Student: The target is the molybdopterin synthase sulfur carrier subunit from Gammaproteobacteria.

Target sequence: MITVLFFAKYRELLGTEQLQLEAESFSSVRDIAQHLSQQGSEWHSIFEQANTMVAVNQKMAKLDSPIQDGDELAFFPPVTGG

Starting antibody Fv, with heavy (HC) and light (LC) chains each numbered sequentially: VH: QVQLVQSGAEVKKPGSSVKVSCKASGYSSEVPIIHWVRQAPGQGLEWIGYIFPVINYIEYNQKFKDKATITADESTNTAYMELSSLRSEDTAVYYCARIGKKSSYWGQGTLVTVSS VL: DIQMTQSPSTLSASVGDRVTITCSASSSVSNLHWYQQKPGKAPKLLIYTTSKLASGVPARFSGSGSGTEFTLTISSLQPDDFATYYCHQNYGLRATFGQGTKVEVK

Structure prediction before any mutation:
């Protein structure tokens, strides 16, 4: 299983804090993002944003980052301020 | 390696407040999520809450929502936890920690003693 | 939040004994972690993701389980293993710990 976490405005927009995905269907963050974007219009809007941030196992990651069974992904909005 | 260094022990009177600091050092590609955990004398570990400083996102254990205030200063890599309206049952060692999936880093702990 | 209940609360054992500690969650968790804590020290990660050994942890430690029931096993207790053990989960970053199991000298 892969755990996917959502933070800040993404939790409000999606109405969920997290979900579980079957690991066998996905090999990269991109695969997960593409799958999630198909869940509805609010999901699609999050993953169409070029600057949505992602972390894998609490390490900053990119769309082409590999994933494996037991991984935890976090999606969060771009850093504001600074 | 990440190291977490906490402020020193505190002795406080009931009704007062205390602010514990937790300074992170060492470079890491890890997202700097800082958890706070307490341990009363002879007791187990209780999670207080966490802060995700980069987006200023904070969650609390409901038990501590009206007791603890967690903040952070990214410019100094320091997280803070303030405890208000202290009572004798708030006497504990307070830890900050980065609790990852495959690794964890804990501060040395800060003893807060509340006595009248 | 997910409540974690450990059994036993205290366990008396001798060097060489096989020690088994159980952890029960109030709802299903995907992964469970185990921490070791010695007096006056911060907790140390022992087992992550139910069964994987953290760096530097001896092979006599093992973890198993799924759903709501999990087990930590020490195959042959060593003097360094007298400590308190906590199960831990942080699903959605909301951490909870079991109440602890103290393993002490018989």
């Amino acid at each position: 299983m892969i755990t996917v976490l959502f933070f800040a405005k993404y939790r409000e927009l999606l109405g969920t804090e997290q979900l579980q995905l079957e690991a066998e269907s996905f090999s990269s963050v991109r695969d997960i993002a593409q799958h999630l974007s198909q869940q509805g219009s609010e999901w699609h809007s999050i993953f169409e944003q070029a600057n949505t941030m992602v972390a894998v196992n609490q390490k900053m990651a990119k769309l082409d980052s590999p994933i494996q069974d037991g991984d935890e992904l976090a999606f969060f909005p771009p850093v504001t301020g600074g | 390696q990440v190291q977490l260094v906490q402020s020193g022990a505190e002795v406080k009177k009931p009704g007062s407040s205390v602010k514990v600091s937790c300074k992170a050092s060492g470079y890491s590609s890890e997202v700097p999520i800082i958890h706070w955990v307490r341990q009363a004398p002879g007791q187990g570990l209780e999670w207080i809450g966490y802060i995700f400083p980069v987006i200023n996102y904070i969650e609390y254990n409901q038990k501590f929502k009206d007791k603890a205030t967690i903040t952070a200063d990214e410019s100094t890599n320091t997280a803070y936890m303030e405890l208000s309206s202290l009572r004798s049952e708030d006497t504990a060692v307070y830890y900050c920690a980065r609790i990852g999936k495959k690794s964890s880093y804990w501060g040395q702990g800060t003893l807060v003693t509340v006595s009248s | 939040d997910i409540q974690m209940t450990q059994s036993p609360s205290t366990l008396s054992a001798s060097v060489g004994d096989r020690v088994t500690i159980t952890c029960s969650a109030s709802s299903s968790v995907s992964n469970l972690h185990w921490y070791q804590q010695k007096p006056g020290k911060a907790p140390k990660l022992l087992i992550y993701t139910t069964s994987k050994l953290a760096s530097g942890v001896p092979a006599r430690f093992s973890g198993s389980g799924s759903g709501t029931e999990f087990t930590l096993t020490i195959s042959s207790l060593q003097p360094d293993d007298f400590a308190t053990y906590y199960c831990h989960q942080n699903y959605g970053l909301r951490a909870t710990f079991g109440q602890g199991t103290k393993v002490e000298v018989k």

Tutor: Every structure and outcome we discuss is computed, not measured.

Student: What happens with HC F52->M + LC L93->A? F52 lies against target F7 and F76, and L93 against target L5 and F7.

Tutor: The pair is predicted to be deleterious, and the antibody has no reliable placement. Losing a ring and shortening a leucine probably leaves the hydrophobic patch around F7 poorly covered, though either substitution could be responsible.

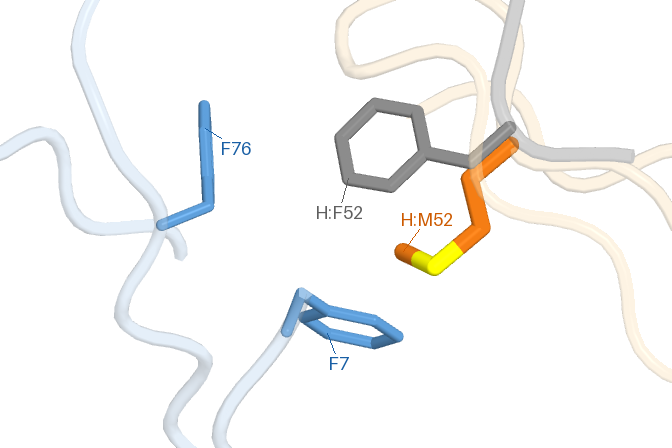
HC F52->M near target F7 and F76, overlaid on the earlier pose, with the old side chain gray, the new one orange and target residues blue. Dashes in these pictures mark polar contacts in a single prediction; the text counts only contacts that most of the models share.

Student: And HC F52->L + HC Y57->A? Y57, another CDR-H2 residue, touches target F7, A8 and R11 and hydrogen-bonds to R11.

Tutor: This variant is a poorer predicted binder, with an uncertain pose. It removes two of the rings around target F7, and the smaller replacements may not fill that space.

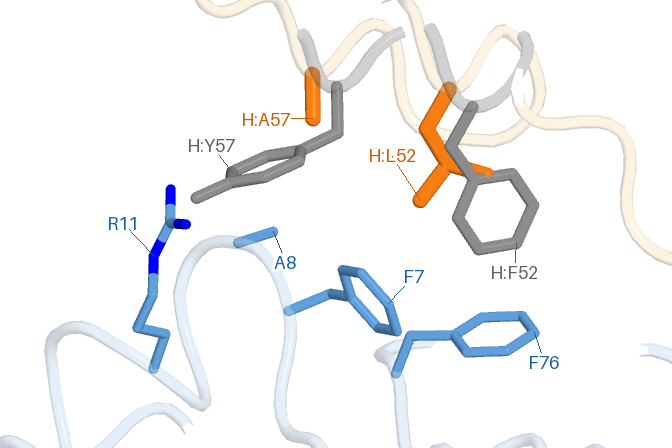
HC F52->L + HC Y57->A with target F7, A8, R11 and F76.

Student: What about HC Y57->Q + HC I99->T? Y57 meets target F7, A8 and R11, while I99 in CDR-H3 hydrogen-bonds through its backbone to target Q58.

Tutor: Together they are expected to hurt, and no clear binding mode emerges. Threonine has the same backbone groups, so I suspect the lost ring at 57, but the pair cannot establish that.

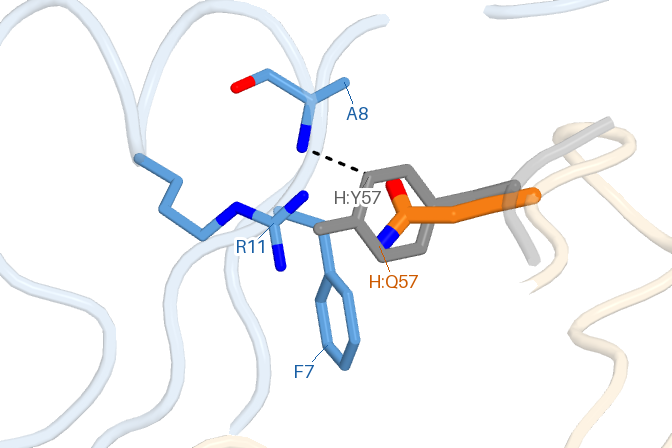
HC Y57->Q with target F7, A8 and R11.

Student: How does HC F52->L + LC G92->I fare? F52 covers target F7 and F76, and G92 in CDR-L3 only grazes target L5 and Q18.

Tutor: The modelled interface deteriorates, leaving the pose unresolved. A branched side chain might crowd the glycine's position, or the missing phenylalanine might be enough on its own.

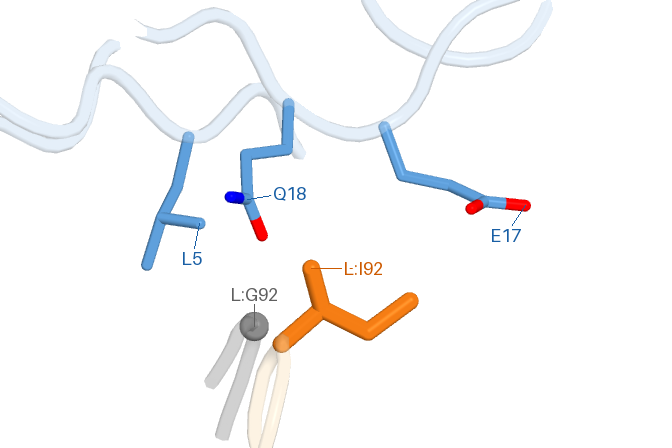
LC G92->I with target L5, E17 and Q18.

Student: Consider HC G100->N + LC L93->R. G100 brushes target Q58, and L93 rests on target L5 and F7.

Tutor: That is predicted to weaken binding, with no dependable pose. Arginine brings charge to a hydrophobic contact, and replacing glycine could strain CDR-H3. Both are plausible causes.

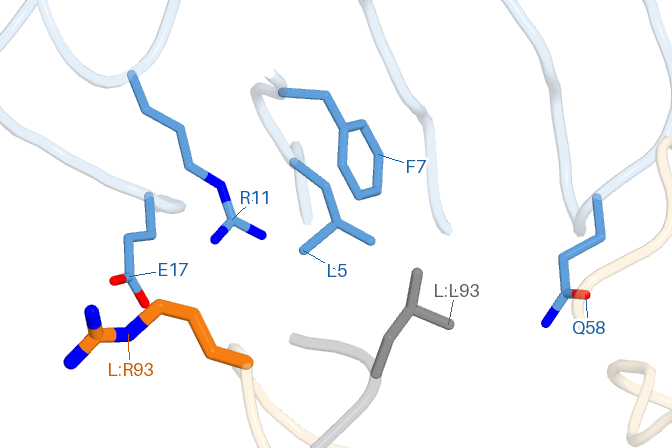
LC L93->R overlaid on the earlier pose, with target L5, F7, R11, E17 and Q58.

Student: What does HC V31->S do? This CDR-H1 valine contacts target Q58 and M60 and shares a backbone-to-backbone hydrogen bond with Q58.

Tutor: It is predicted to be deleterious by itself, and the complex becomes uncertain. Serine could make the same backbone bond, so valine's nonpolar bulk probably helps seat the loop.

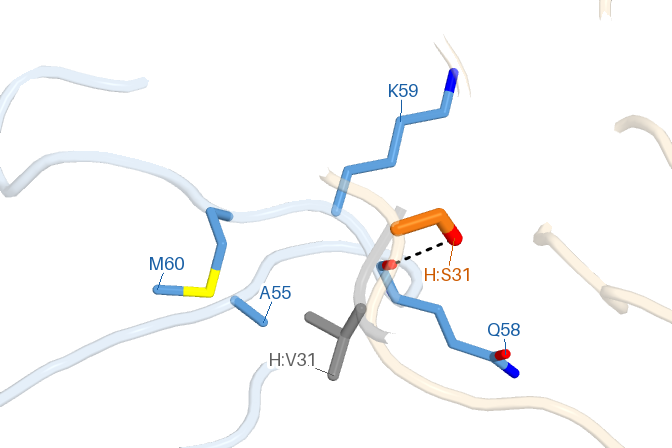
HC V31->S with target A55, Q58, K59 and M60.

Student: And HC Y57->L alone, replacing the tyrosine beside target F7, A8 and R11?

Tutor: It is expected to hurt, and the antibody finds no convincing position. Hydrophobicity alone seems insufficient here, perhaps because leucine lacks both a flat ring and a polar group.

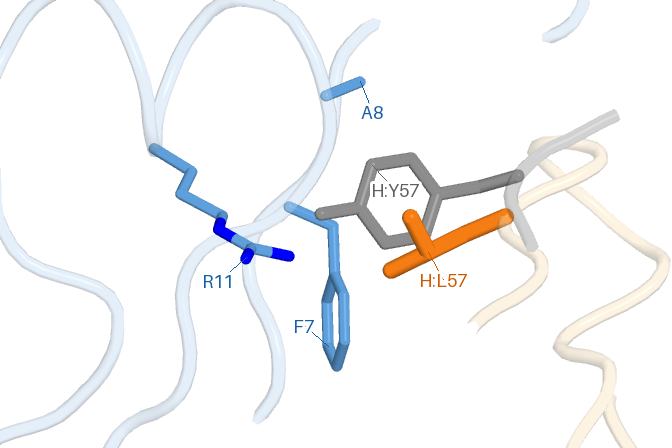
HC Y57->L with target F7, A8 and R11.

Student: What about HC P32->A? That CDR-H1 proline has no consistent contact with the target.

Tutor: The modelled interface improves, making this variant the current lead. A32 itself only skims target Q58, but the HC I33 backbone now hydrogen-bonds to Q58, HC R98 bonds to Q58's backbone, and HC V31 reaches target K59. Two hydrogen bonds disappear, from HC K101 to target G70 and from LC Y91 to target Q20. Removing proline's constraint probably lets the neighbouring residues settle around Q58.

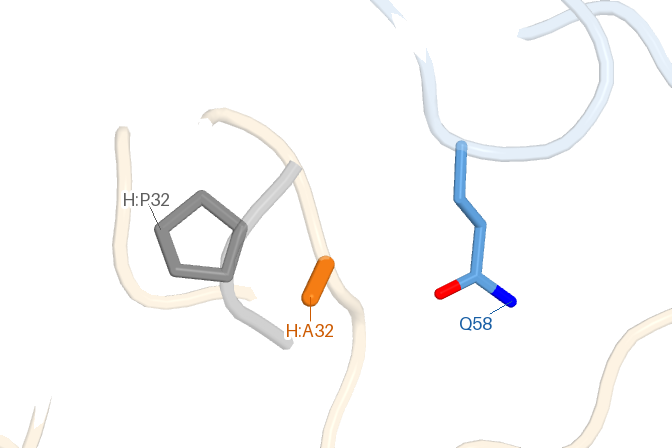
HC P32->A with target Q58.

Student: On that lead, what does HC Y57->H do? Here the tyrosine touches target F7 and A8 and hydrogen-bonds to R11.

Tutor: It is predicted to be neutral, so the current lead stays. Histidine keeps the F7 contact but not the other two, and HC Y50 also loses touch with F7. A small polar ring apparently suffices where leucine does not, which suggests shape matters more than the R11 bond.

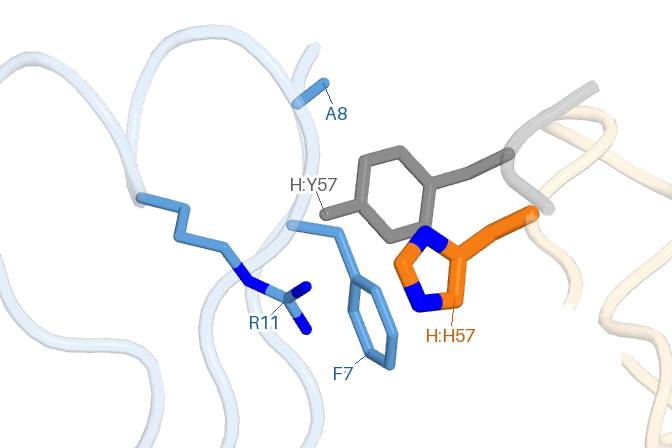
HC Y57->H with target F7, A8 and R11.

Student: Take HC F52->Y + HC E59->Q. F52 sits against target F7 and F76, while E59 forms a salt bridge with target R11 and lies near the similarly charged target E17.

Tutor: This is a poorer predicted binder, without a trustworthy pose. The added hydroxyl may not suit the hydrophobic patch, or losing the salt bridge may outweigh any relief of repulsion.

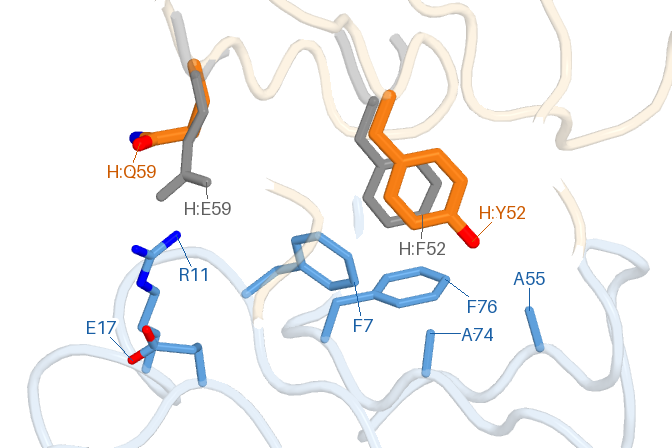
HC F52->Y + HC E59->Q with target F7, R11, E17 and F76.

Student: And HC Y57->H + HC K101->N? Y57 contacts target F7, A8 and R11, and K101 in CDR-H3 now hydrogen-bonds to target T3.

Tutor: The pair is predicted to strengthen binding greatly, and both substitutions enter the current lead. H57 rests on F7. N101 keeps the T3 bond, adds one to the backbone of target G70 and lies against target E72. Since histidine alone is neutral, asparagine likely supplies the gain, its short amide fitting between the two hydrogen-bond partners.

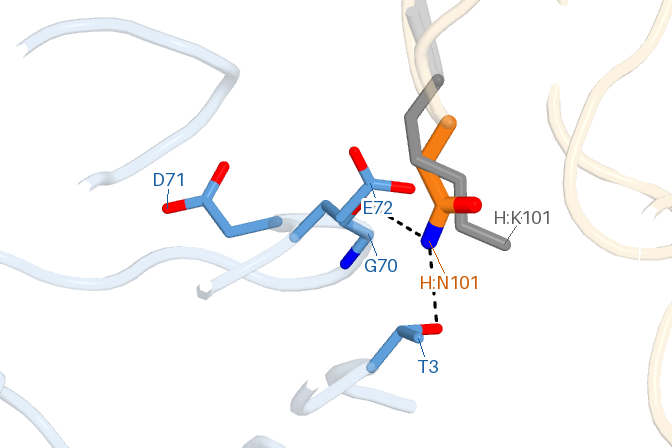
HC K101->N with target T3, G70, D71 and E72.

Student: What if HC N101->H follows, replacing that link to target T3, G70 and E72?

Tutor: The modelled interface deteriorates sharply. Histidine touches G70 and E72 but makes neither hydrogen bond. Its ring presumably cannot place polar atoms where the amide does.

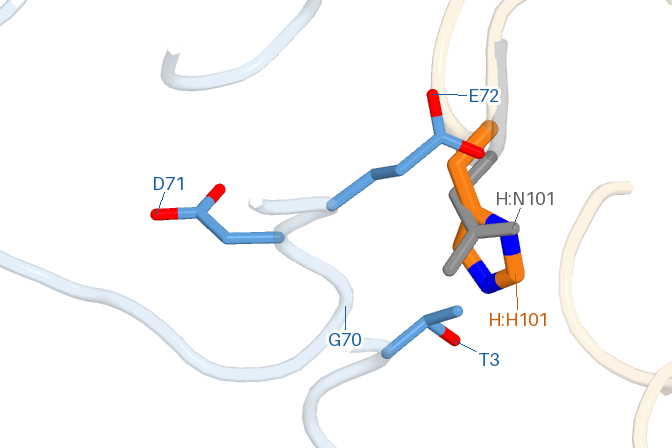
HC N101->H with target T3, G70, D71 and E72.

Student: How about HC V31->I + HC I99->L? V31 now nestles among target A55, Q58, K59 and M60, and I99 has its backbone bond to Q58.

Tutor: These are predicted to weaken binding. Of those residues, I31 keeps only Q58, while L99 loses its bond and hardly reaches Q58. HC N101 also loses its bond to target G70. Even conservative changes of shape seem to shift these loops, though the blame cannot be divided.

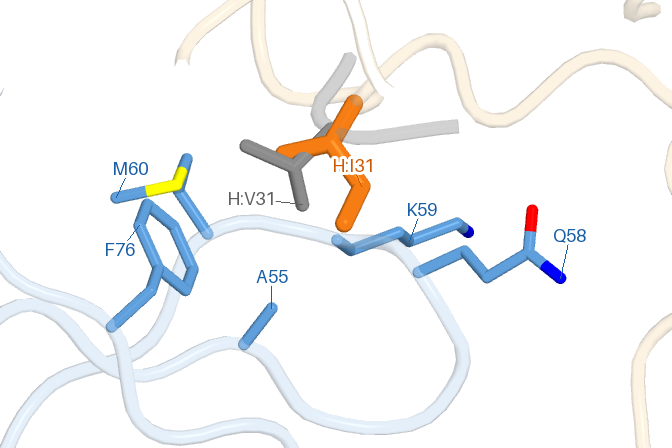
HC V31->I with target A55, Q58, K59, M60 and F76.

Student: What of HC E30->D + LC G92->A? E30 makes only glancing contact with target Q58 and K59, and G92's backbone hydrogen-bonds to target Q18.

Tutor: The combination is predicted to be beneficial and becomes the current lead. D30 forms a salt bridge with K59, while A92 keeps the Q18 bond and adds contact with target E17. LC R94 gains a salt bridge to E17, although like charges also approach, LC R94 near target R11 and HC E59 near E17. The shorter acid and the added methyl may each fit better, but neither is tested alone.

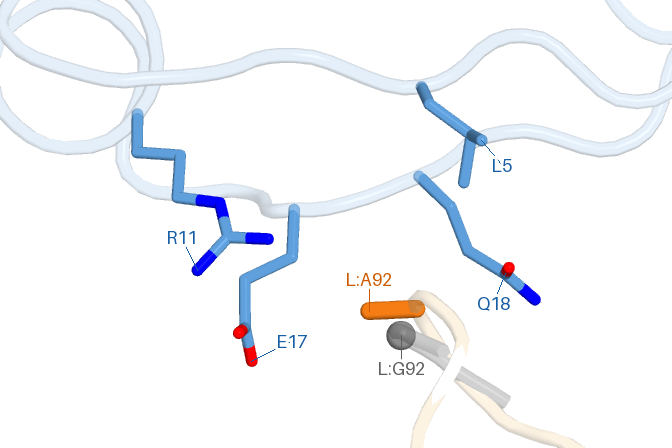
LC G92->A with target L5, R11, E17 and Q18.

Student: And HC F52->G + HC I99->R? F52 still covers target F7 and F76, and I99's backbone still bonds to target Q58.

Tutor: This variant is a much poorer predicted binder, with no settled pose. Glycine probably leaves a gap over the aromatic patch, and a long, charged arginine may disturb CDR-H3.

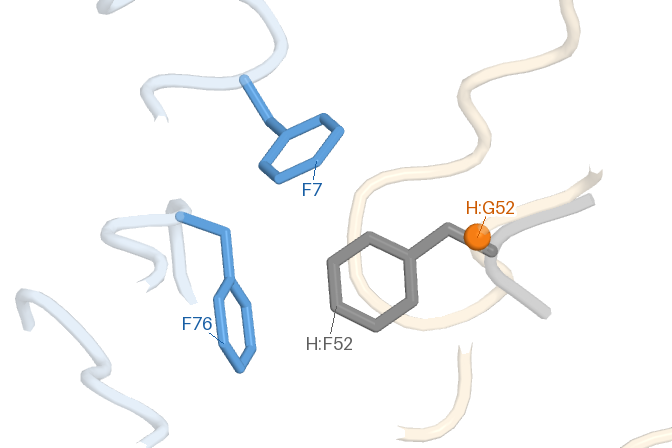
HC F52->G overlaid on the earlier pose, with target F7 and F76.

Student: What happens with HC I55->W + HC H57->F? I55 in CDR-H2 touches target F7 and F76. H57 touches F7 and, in this lead, hydrogen-bonds to target R11.

Tutor: They are expected to hurt badly, and the placement becomes unreliable. Tryptophan may be too bulky, while phenylalanine keeps a ring but cannot make that hydrogen bond. Their effects cannot be separated.

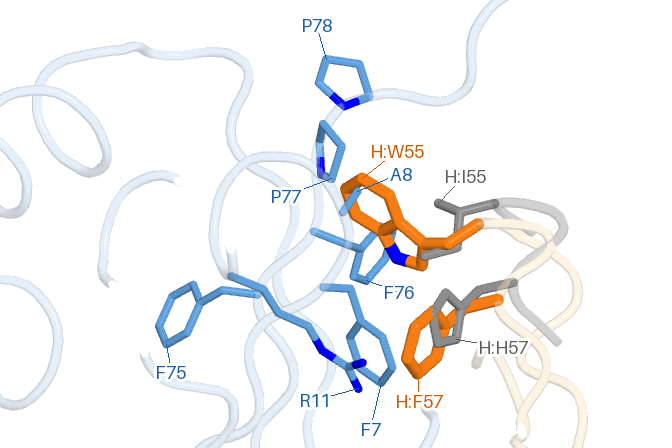
HC I55->W + HC H57->F overlaid on the earlier pose, with target F7, A8, R11 and F76.

Student: Which design is best overall?

Tutor: The one carrying HC E30->D + HC P32->A + HC Y57->H + HC K101->N + LC G92->A. It is a far better predicted binder than the start, with a confidently modelled interface.

Its sequence: VH: QVQLVQSGAEVKKPGSSVKVSCKASGYSSDVAIIHWVRQAPGQGLEWIGYIFPVINHIEYNQKFKDKATITADESTNTAYMELSSLRSEDTAVYYCARIGNKSSYWGQGTLVTVSS VL: DIQMTQSPSTLSASVGDRVTITCSASSSVSNLHWYQQKPGKAPKLLIYTTSKLASGVPARFSGSGSGTEFTLTISSLQPDDFATYYCHQNYALRATFGQGTKVEVK

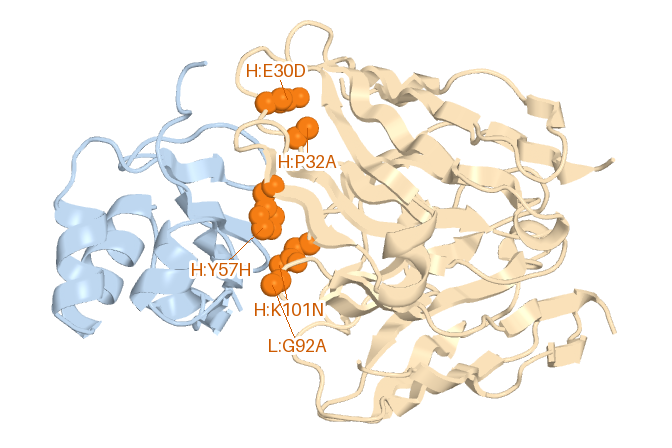
The final complex, with the target pale blue, the binder pale orange and side chains that differ from the start as orange spheres.

Student: So what does this target want from a binder?

Tutor: The predictions favor hydrophobic cover for target L5, F7 and F76, supplied by HC Y50, F52 and I55 and LC L93. Every variant replacing F52 or L93 fares worse, though always alongside another substitution. At HC 57 they favor a polar ring, tyrosine or histidine.

Around target Q58 to M60, they favor valine at HC 31 and alanine over proline at HC 32, with the backbones of HC S29, V31, I33 and I99 supplying hydrogen bonds. At HC 101, asparagine's small amide links target T3 and G70, the likely source of the largest predicted gain.

Opposite charges complete the modelled interface: HC D30 with target K59, HC E59 with target R11, HC K102 with target D71, LC K52 with target D69 and LC R94 with target E17.

The clearest things to avoid are serine at HC 31, leucine at HC 57 and histidine at HC 101. The paired substitutions also argue, less firmly, against much larger side chains at HC 55 or LC 92 and against replacing HC I99.